The binder covers a face of the target made of exposed strands, with both greasy and polar side chains, bordered by loops and a little helix. The target is the molybdopterin synthase sulfur carrier subunit from an Acidobacteriota bacterium, and the binder is a 125-residue nanobody. All structures and binding effects here come from computation rather than experiment.

Target sequence: MATDIVVEIVLFARIREVCDHKGHISVQVTDGARPVECFEVLCERFPGVRQFRSTLAVAVNEEYSDWEHVLCAGDVLSFIPPVSGG

Starting nanobody: EVQLLESGGGLVQPGGSLRLSCAASGRIGSNYIMGWFRQAPGKGREFVATITWSEGSTYYGDSVKGRFTISRDNSKNTAYLQMNSLRAEDTAVYYCAAFADELISSGQYRPRNYWGQGTQVTVSS

Predicted starting complex, target first:
């Protein structure tokens, strides 16, 4: 059985507005989890986040990535909305 | 580029207090989050506290709620961690962190994760 890991989620722009204006959330997920699992945990806490699922980019530790990237303990996961000026 | 310099660590007795400072070089933008993480011997890095730079919104780890307070002084580019009612399990290296989504010259945003070198906090009688 995989052990749990902690992932640090960084929230920017309009996502913060539906997350009680928090800029950061730690989530505990199963080892081997991906950004999609972290997003679901975030949605359980802040249901309004779900509206952004189809438009967000994902970054892991300063590198753009995708929703299937396998995460490690201590990873910093960023959900990046599209450029708002465009 | 942002560099983070921690200070204020040291040896303290259980029940005591310490205040950590994290000075940032360069301007901290409005979308930055600053915070503190810690790593005890033989353990992974643990979230302690974060604060949104512009709004001052705070978030705390469950193990430190009610005992630690994060704050910032925008004019000094500095975040602070006031640690009260310290316990032996608070012994760790404390790292300052800053997280940003920075607009680069191409017009795209890039995530940036800045970390300090760490300051030792030891709680022992």
């Amino acid at each position: 059985m995989a052990t749990d890991i902690v992932v640090e989620i960084v929230l920017f722009a309009r996502i913060r507005e539906v997350c009680d204006h928090k800029g950061h959330i730690s989530v505990q997920v199963t080892d081997g989890a991906r950004p999609v699992e972290c997003f679901e945990v975030l949605c359980e806490r802040f249901p309004g986040v779900r509206q952004f699922r189809s438009t967000l980019a994902v970054a892991v530790n300063e590198e753009y990535s995708d929703w299937e990237h396998v995460l490690c303990a201590g990873d910093v996961l960023s959900f990046i909305p599209p450029v708002s000026g465009g | 580029e942002v560099q983070l310099l921690e200070s204020g660590g040291g040896l303290v007795q259980p029940g005591g207090s310490l205040r950590l400072s994290c000075a940032a070089s360069g301007r901290i933008g409005s979308n930055y989050i600053m915070g503190w993480f810690r790593q005890a011997p033989g353990k992974g890095r643990e979230f302690v506290a974060t604060i949104t730079w512009s709004e001052g919104s705070t978030y705390y780890g469950d193990s430190v709620k009610g005992r630690f307070t994060i704050s910032r002084d925008n004019s000094k580019n500095t975040a602070y961690l006031q640690m009260n009612s310290l316990r032996a399990e608070d012994t760790a290296v404390y790292y300052c962190a800053a997280f940003a989504d920075e607009l680069i010259s191409s017009g795209q945003y890039r995530p940036r994760n800045y970390w300090g070198q760490g300051t030792q906090v030891t709680v022992s009688s």

Residues are numbered sequentially along each chain, not by an antibody scheme. Every edit is in the nanobody, and each trial is compared with the baseline, the best design up to that point.

What does I33->Y do in CDR1, where the isoleucine rests against target F12, R16 and G23? It is predicted to destabilize the complex greatly, and the variant finds no reliable binding position. The likely reason is that a tyrosine ring needs more room than this spot offers.

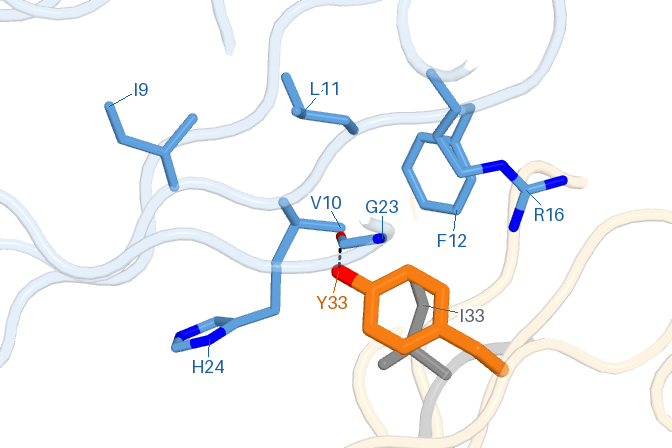
I33->Y near target F12, R16 and G23, with the old side chain gray, the new one orange and target residues blue. The close-ups each come from a single predicted structure, whose polar contacts are dashed; some don't hold up in repeat predictions, and the text doesn't count them.

How does Y32->W/Y109->I fare? Y32 in CDR1 only grazes target R16, while Y109 in CDR3 lies against target V83 and hydrogen-bonds through its backbone to target Y64. The pair is a predicted gain and becomes the baseline. W32 has no lasting target contact. I109 keeps both interactions and adds target I80, though binder P111 loses touch with target Y64. A branched aliphatic chain plausibly suits this greasy patch, but either edit could be responsible.

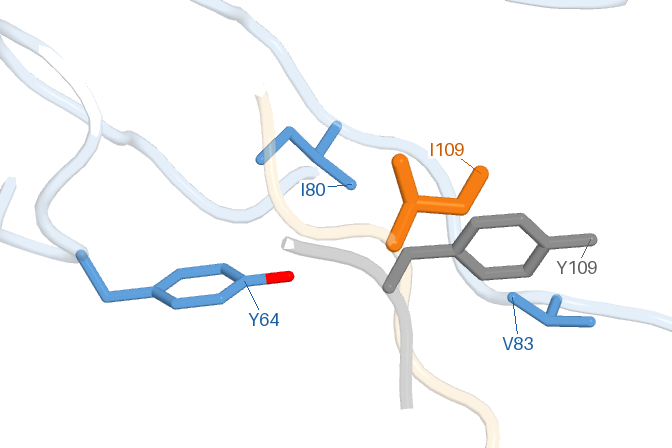
Y109->I beside target Y64, I80 and V83.

What follows from E55->Q/Y59->T/F99->Y? In CDR2, E55 brushes target H21 and Y59 covers target K22, H24 and I25; in CDR3, F99 sits on target V10 and V76. This is a far poorer predicted binder, with no dependable placement. Bringing a hydroxyl up to the valines may be costly, as may shrinking residue 59, but the effects cannot be separated.

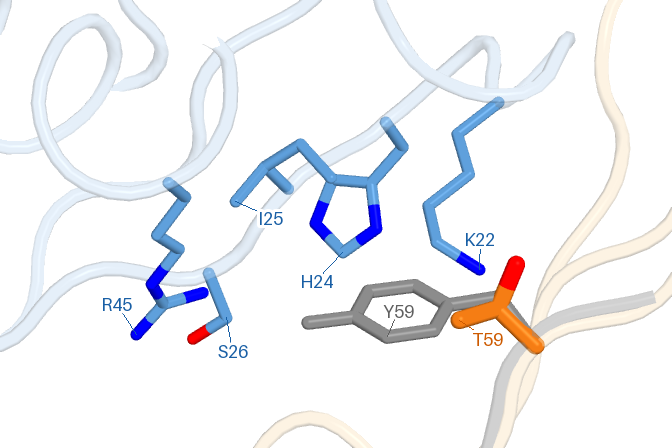
Y59->T near target K22, H24 and I25, with the variant laid onto the earlier design's pose.

What about I33->V, which trims a methyl group from the side chain touching target R16 and G23? The edit is computed to be favorable and is carried forward. V33 contacts only target G23, and binder T50 gains a hydrogen bond to target H24. Together with the tyrosine result, this suggests a tight spot where a smaller residue lets neighboring parts settle closer.

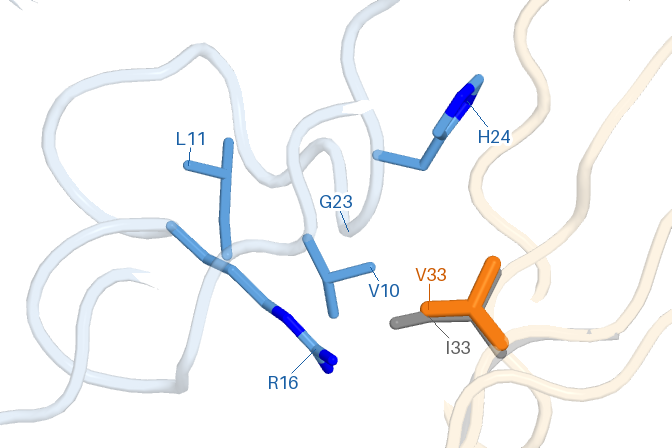
I33->V near target R16, G23 and H24.

How does F99->L change things, given that the ring meets target V10, H24 and V76? The result is a large predicted loss, and the model can no longer place the nanobody with confidence. Leucine is also hydrophobic, so the size and flat shape of phenylalanine probably matter on this strand surface.

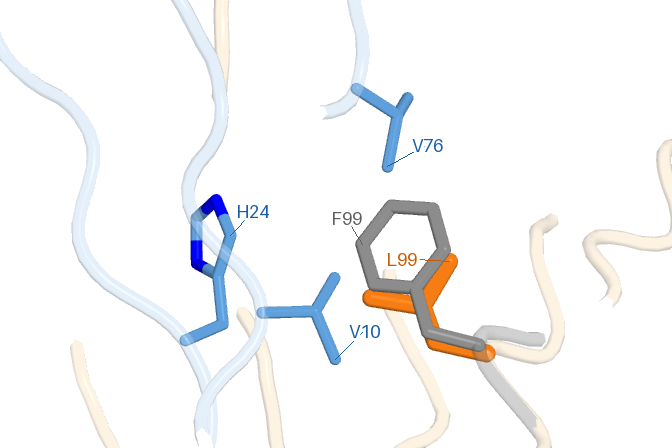
F99->L by target V10, H24 and V76, with the variant superimposed on the earlier design's pose.

What comes of N31->D/I104->T/P111->V? The backbone of N31 in CDR1 hydrogen-bonds to target R16; in CDR3, I104 makes no regular target contact and P111 leans on target E62 and I80. The set is predicted to stabilize the complex and forms the new baseline. D31 keeps the backbone bond, T104 stays off the target, and V111 adds target A59 and S78. Binder F99 lets go of target H24, and binder Q108 of target Y64. Fuller packing at 111 may help, as may a negative charge near target R16, but no edit is isolated.

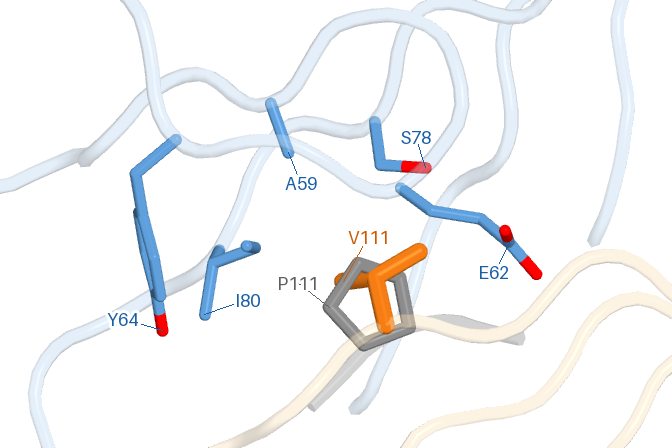
P111->V among target A59, E62, S78 and I80.

What is the effect of V111->L/N113->Y in CDR3? V111 nestles among target A59, E62, S78 and I80, while N113 touches target E62 and V76 and makes a backbone hydrogen bond to the glutamate. The pair is computed to be unfavorable. L111 trades target S78 for F12, and Y113 adds target N61. Contacts also shift farther away, with binder E55 losing target H21, so the extra bulk may nudge the whole nanobody.

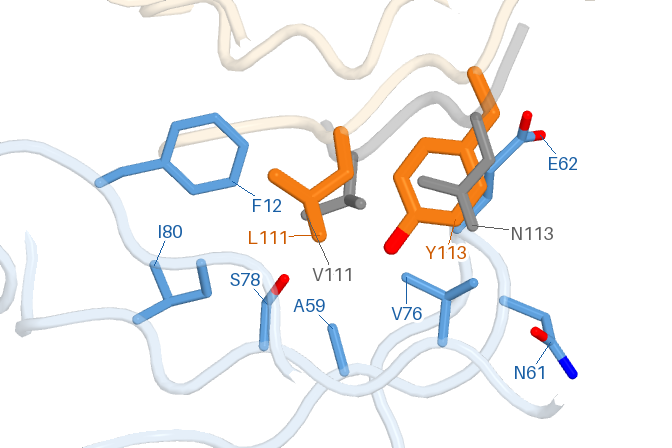
V111->L/N113->Y near target F12, N61, E62 and S78.

What happens with V33->I/I109->Y/V111->P, which restores three starting residues? V33 touches target G23, I109 meets target Y64, I80 and V83, and V111 occupies the site beside target S78. The predicted loss is large. I33 regains target R16, but Y109 gives up target I80 and P111 gives up target S78. This supports the baseline's three residues as a group, without showing each one's share.

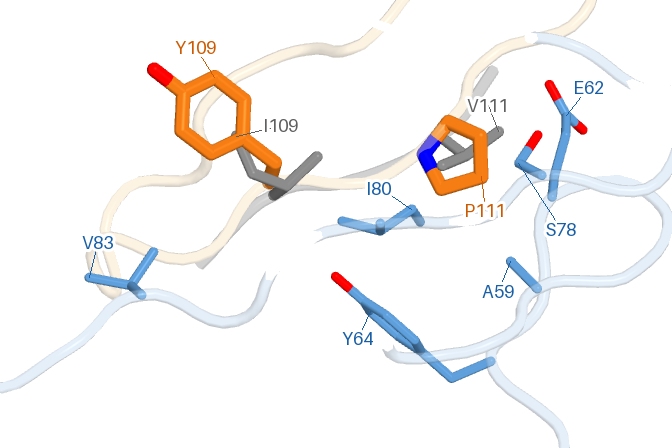
V111->P/I109->Y near target Y64, S78, I80 and V83.

How does V111->Y alone perform, replacing the valine between target A59, E62, S78 and I80? It makes a much poorer predicted binder. The tyrosine reaches target F12 and hydrogen-bonds to target S78, yet loses target A59 and I80, and binder T50 and E55 lose their hydrogen bonds. The ring is probably too big for the site, and a new polar bond does not make up for that.

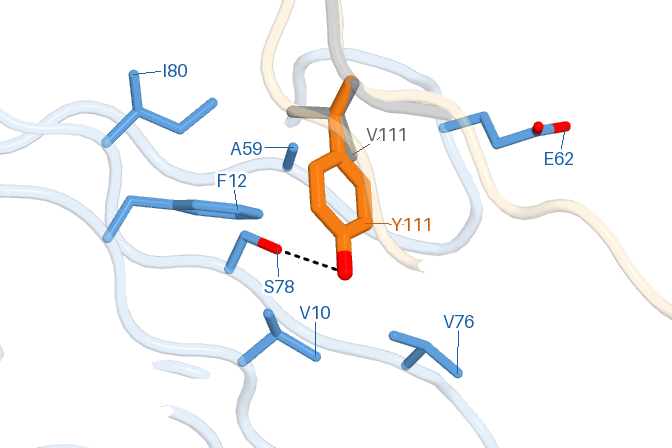
V111->Y among target F12, A59, S78 and I80.

What does S57->R do in CDR2, where serine touches target H21 and hydrogen-bonds to its backbone? The edit is predicted to destabilize the complex. Arginine still contacts the histidine but lacks the bond. A short hydroxyl side chain seems better placed to reach this loop's backbone than a long, charged one.

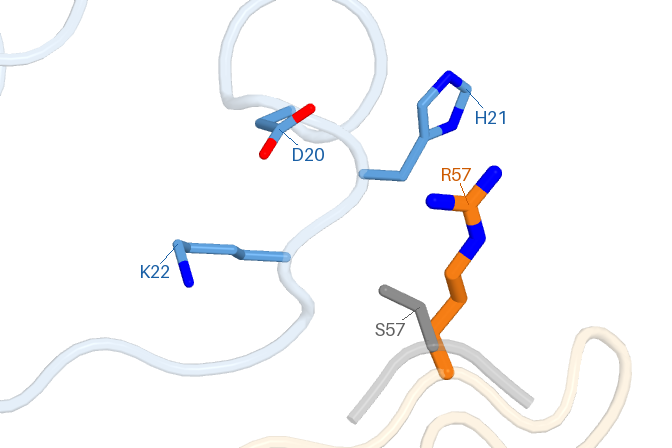
S57->R beside target D20, H21 and K22.

And N113->S, which shortens the residue lying against target E62 and V76? This is a predicted loss. The backbone hydrogen bond to target E62 survives, as does contact with that residue, but target V76 is no longer touched. Serine is likely too short to span both.

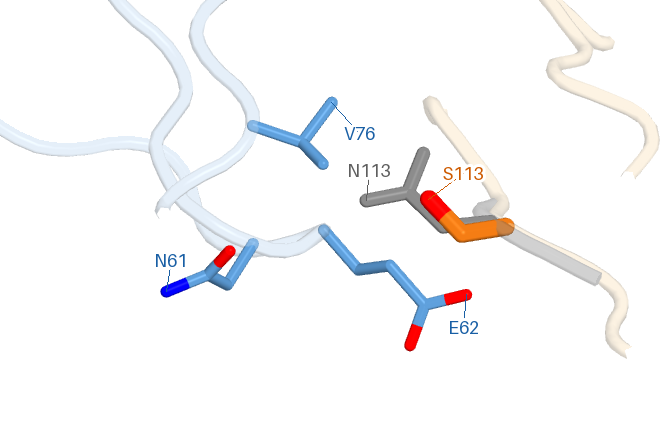
N113->S near target N61, E62 and V76.

What changes with Y59->Q, where the ring stretches across target K22, H24 and I25? Predicted binding is about the same, and the baseline stays. Glutamine keeps only target K22, and binder E55 parts from target H21. The ring's other contacts apparently contribute little, or are offset in a way the contacts do not reveal.

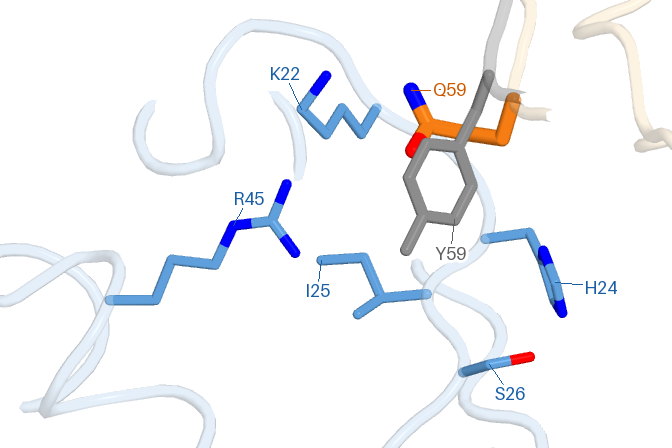
Y59->Q near target K22, H24 and I25.

How does Y59->F/F99->I/G107->F turn out? Y59 covers target K22, H24 and I25, F99 rests on target V10 and V76, and G107 in CDR3 just skims target V83. The combination is computed to be strongly unfavorable and gives no trustworthy arrangement. Losing the ring at 99 is a likely cause, given the leucine result, though replacing a flexible glycine could also distort the loop.

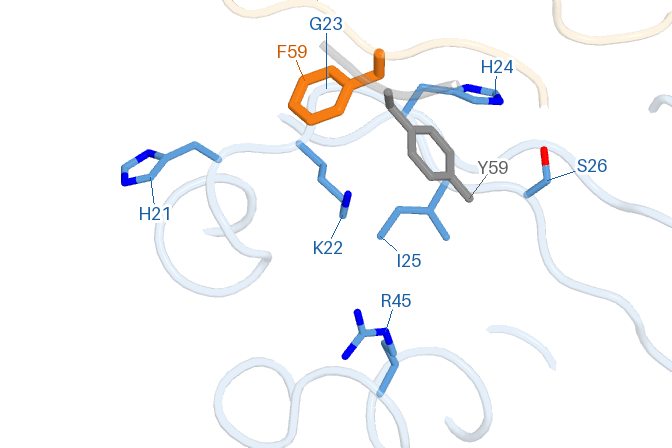
Y59->F near target K22, H24 and I25.

What results from F99->V/R112->F in CDR3, where F99 contacts target V10 and V76 and R112 forms a salt bridge with target E62? Predicted binding falls sharply, and the nanobody has no settled position. Valine offers much less surface than the ring, and phenylalanine cannot pair with a negative charge. Either change might account for the loss.

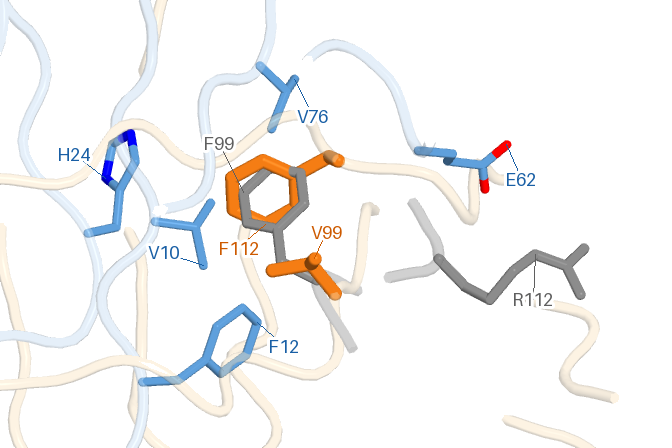
F99->V/R112->F near target V10, E62 and V76, with the variant laid onto the earlier design's pose.

What about S57->R/S106->D/V111->Q? S57 bonds to the backbone of target H21, S106 in CDR3 has no consistent target contact, and V111 sits against target A59, E62, S78 and I80. The set is predicted to destabilize the complex severely, leaving its geometry uncertain. Arginine at 57 is already a predicted loss alone. A longer, polar glutamine in the partly greasy site at 111 may add to it, and the part played by D106 is unknown.

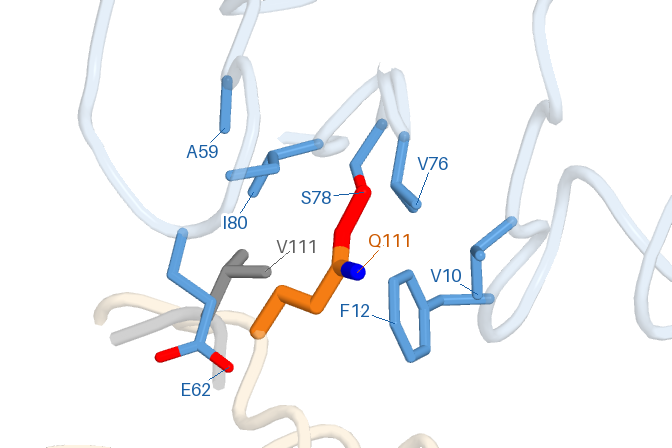
V111->Q among target A59, E62, S78 and I80.

How does T50->I/Y59->E/F99->L compare? T50 in CDR2 touches and hydrogen-bonds to target H24, Y59 lies along target K22, H24 and I25, and F99 covers target V10 and V76. The variant is a far poorer predicted binder, with no clear way of docking. Isoleucine lacks threonine's hydroxyl, but F99->L alone gives a similar result, so little can be concluded about the other two edits.

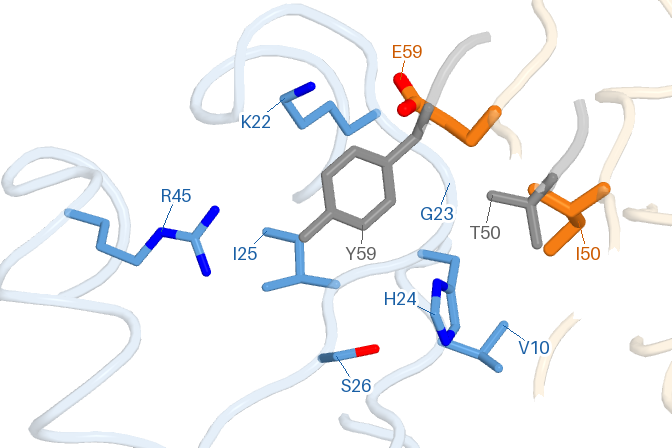
Y59->E/T50->I near target K22, H24 and I25.

What does S106->Y do at a CDR3 position with no lasting hold on the target? It leaves predicted binding essentially unchanged and is not kept. The tyrosine makes no regular contact either, so it probably faces solvent. Binder E55 again loses target H21, which suggests that this interaction matters little.

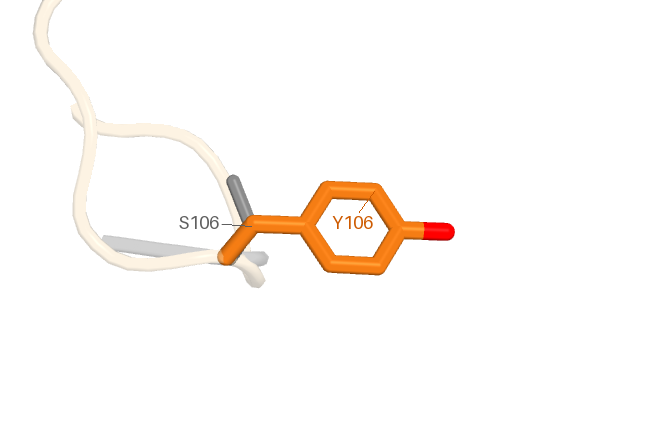
S106->Y, with no target residue close enough to be drawn.

The best design overall carries N31->D/Y32->W/I33->V/I104->T/Y109->I/P111->V. It is a far better predicted binder than the start, and its interface is modelled with confidence.

Final nanobody: EVQLLESGGGLVQPGGSLRLSCAASGRIGSDWVMGWFRQAPGKGREFVATITWSEGSTYYGDSVKGRFTISRDNSKNTAYLQMNSLRAEDTAVYYCAAFADELTSSGQIRVRNYWGQGTQVTVSS

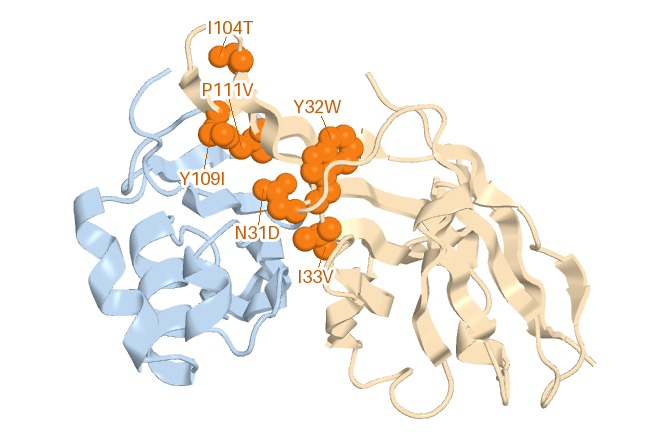
The whole final complex, with the target pale blue, the binder pale orange and the side chains that differ from the start shown as orange spheres.

Against this target, the predictions favor a nanobody whose CDR3 matches the hydrophobic strand surface closely. They favor phenylalanine at 99, over target V10 and V76; every variant lacking it is a large predicted loss. They also favor compact, branched side chains: isoleucine at 109 by target I80 and V83, valine at 111 between target A59 and I80, and valine at 33 against target G23. Of these three, only the benefit at 33 is shown by a single edit.

Around that core, the predictions favor serine at 57 for the backbone of target H21, and asparagine at 113 to span target E62 and V76. The modelled interface also uses T50 to bond with target H24 and R112 to pair with target E62, though neither is tested alone. Position 59 tolerates glutamine and 106 tolerates tyrosine, without predicted gain. The things to avoid are tyrosine at 33 or 111, arginine at 57, serine at 113, and an aliphatic chain in place of the ring at 99.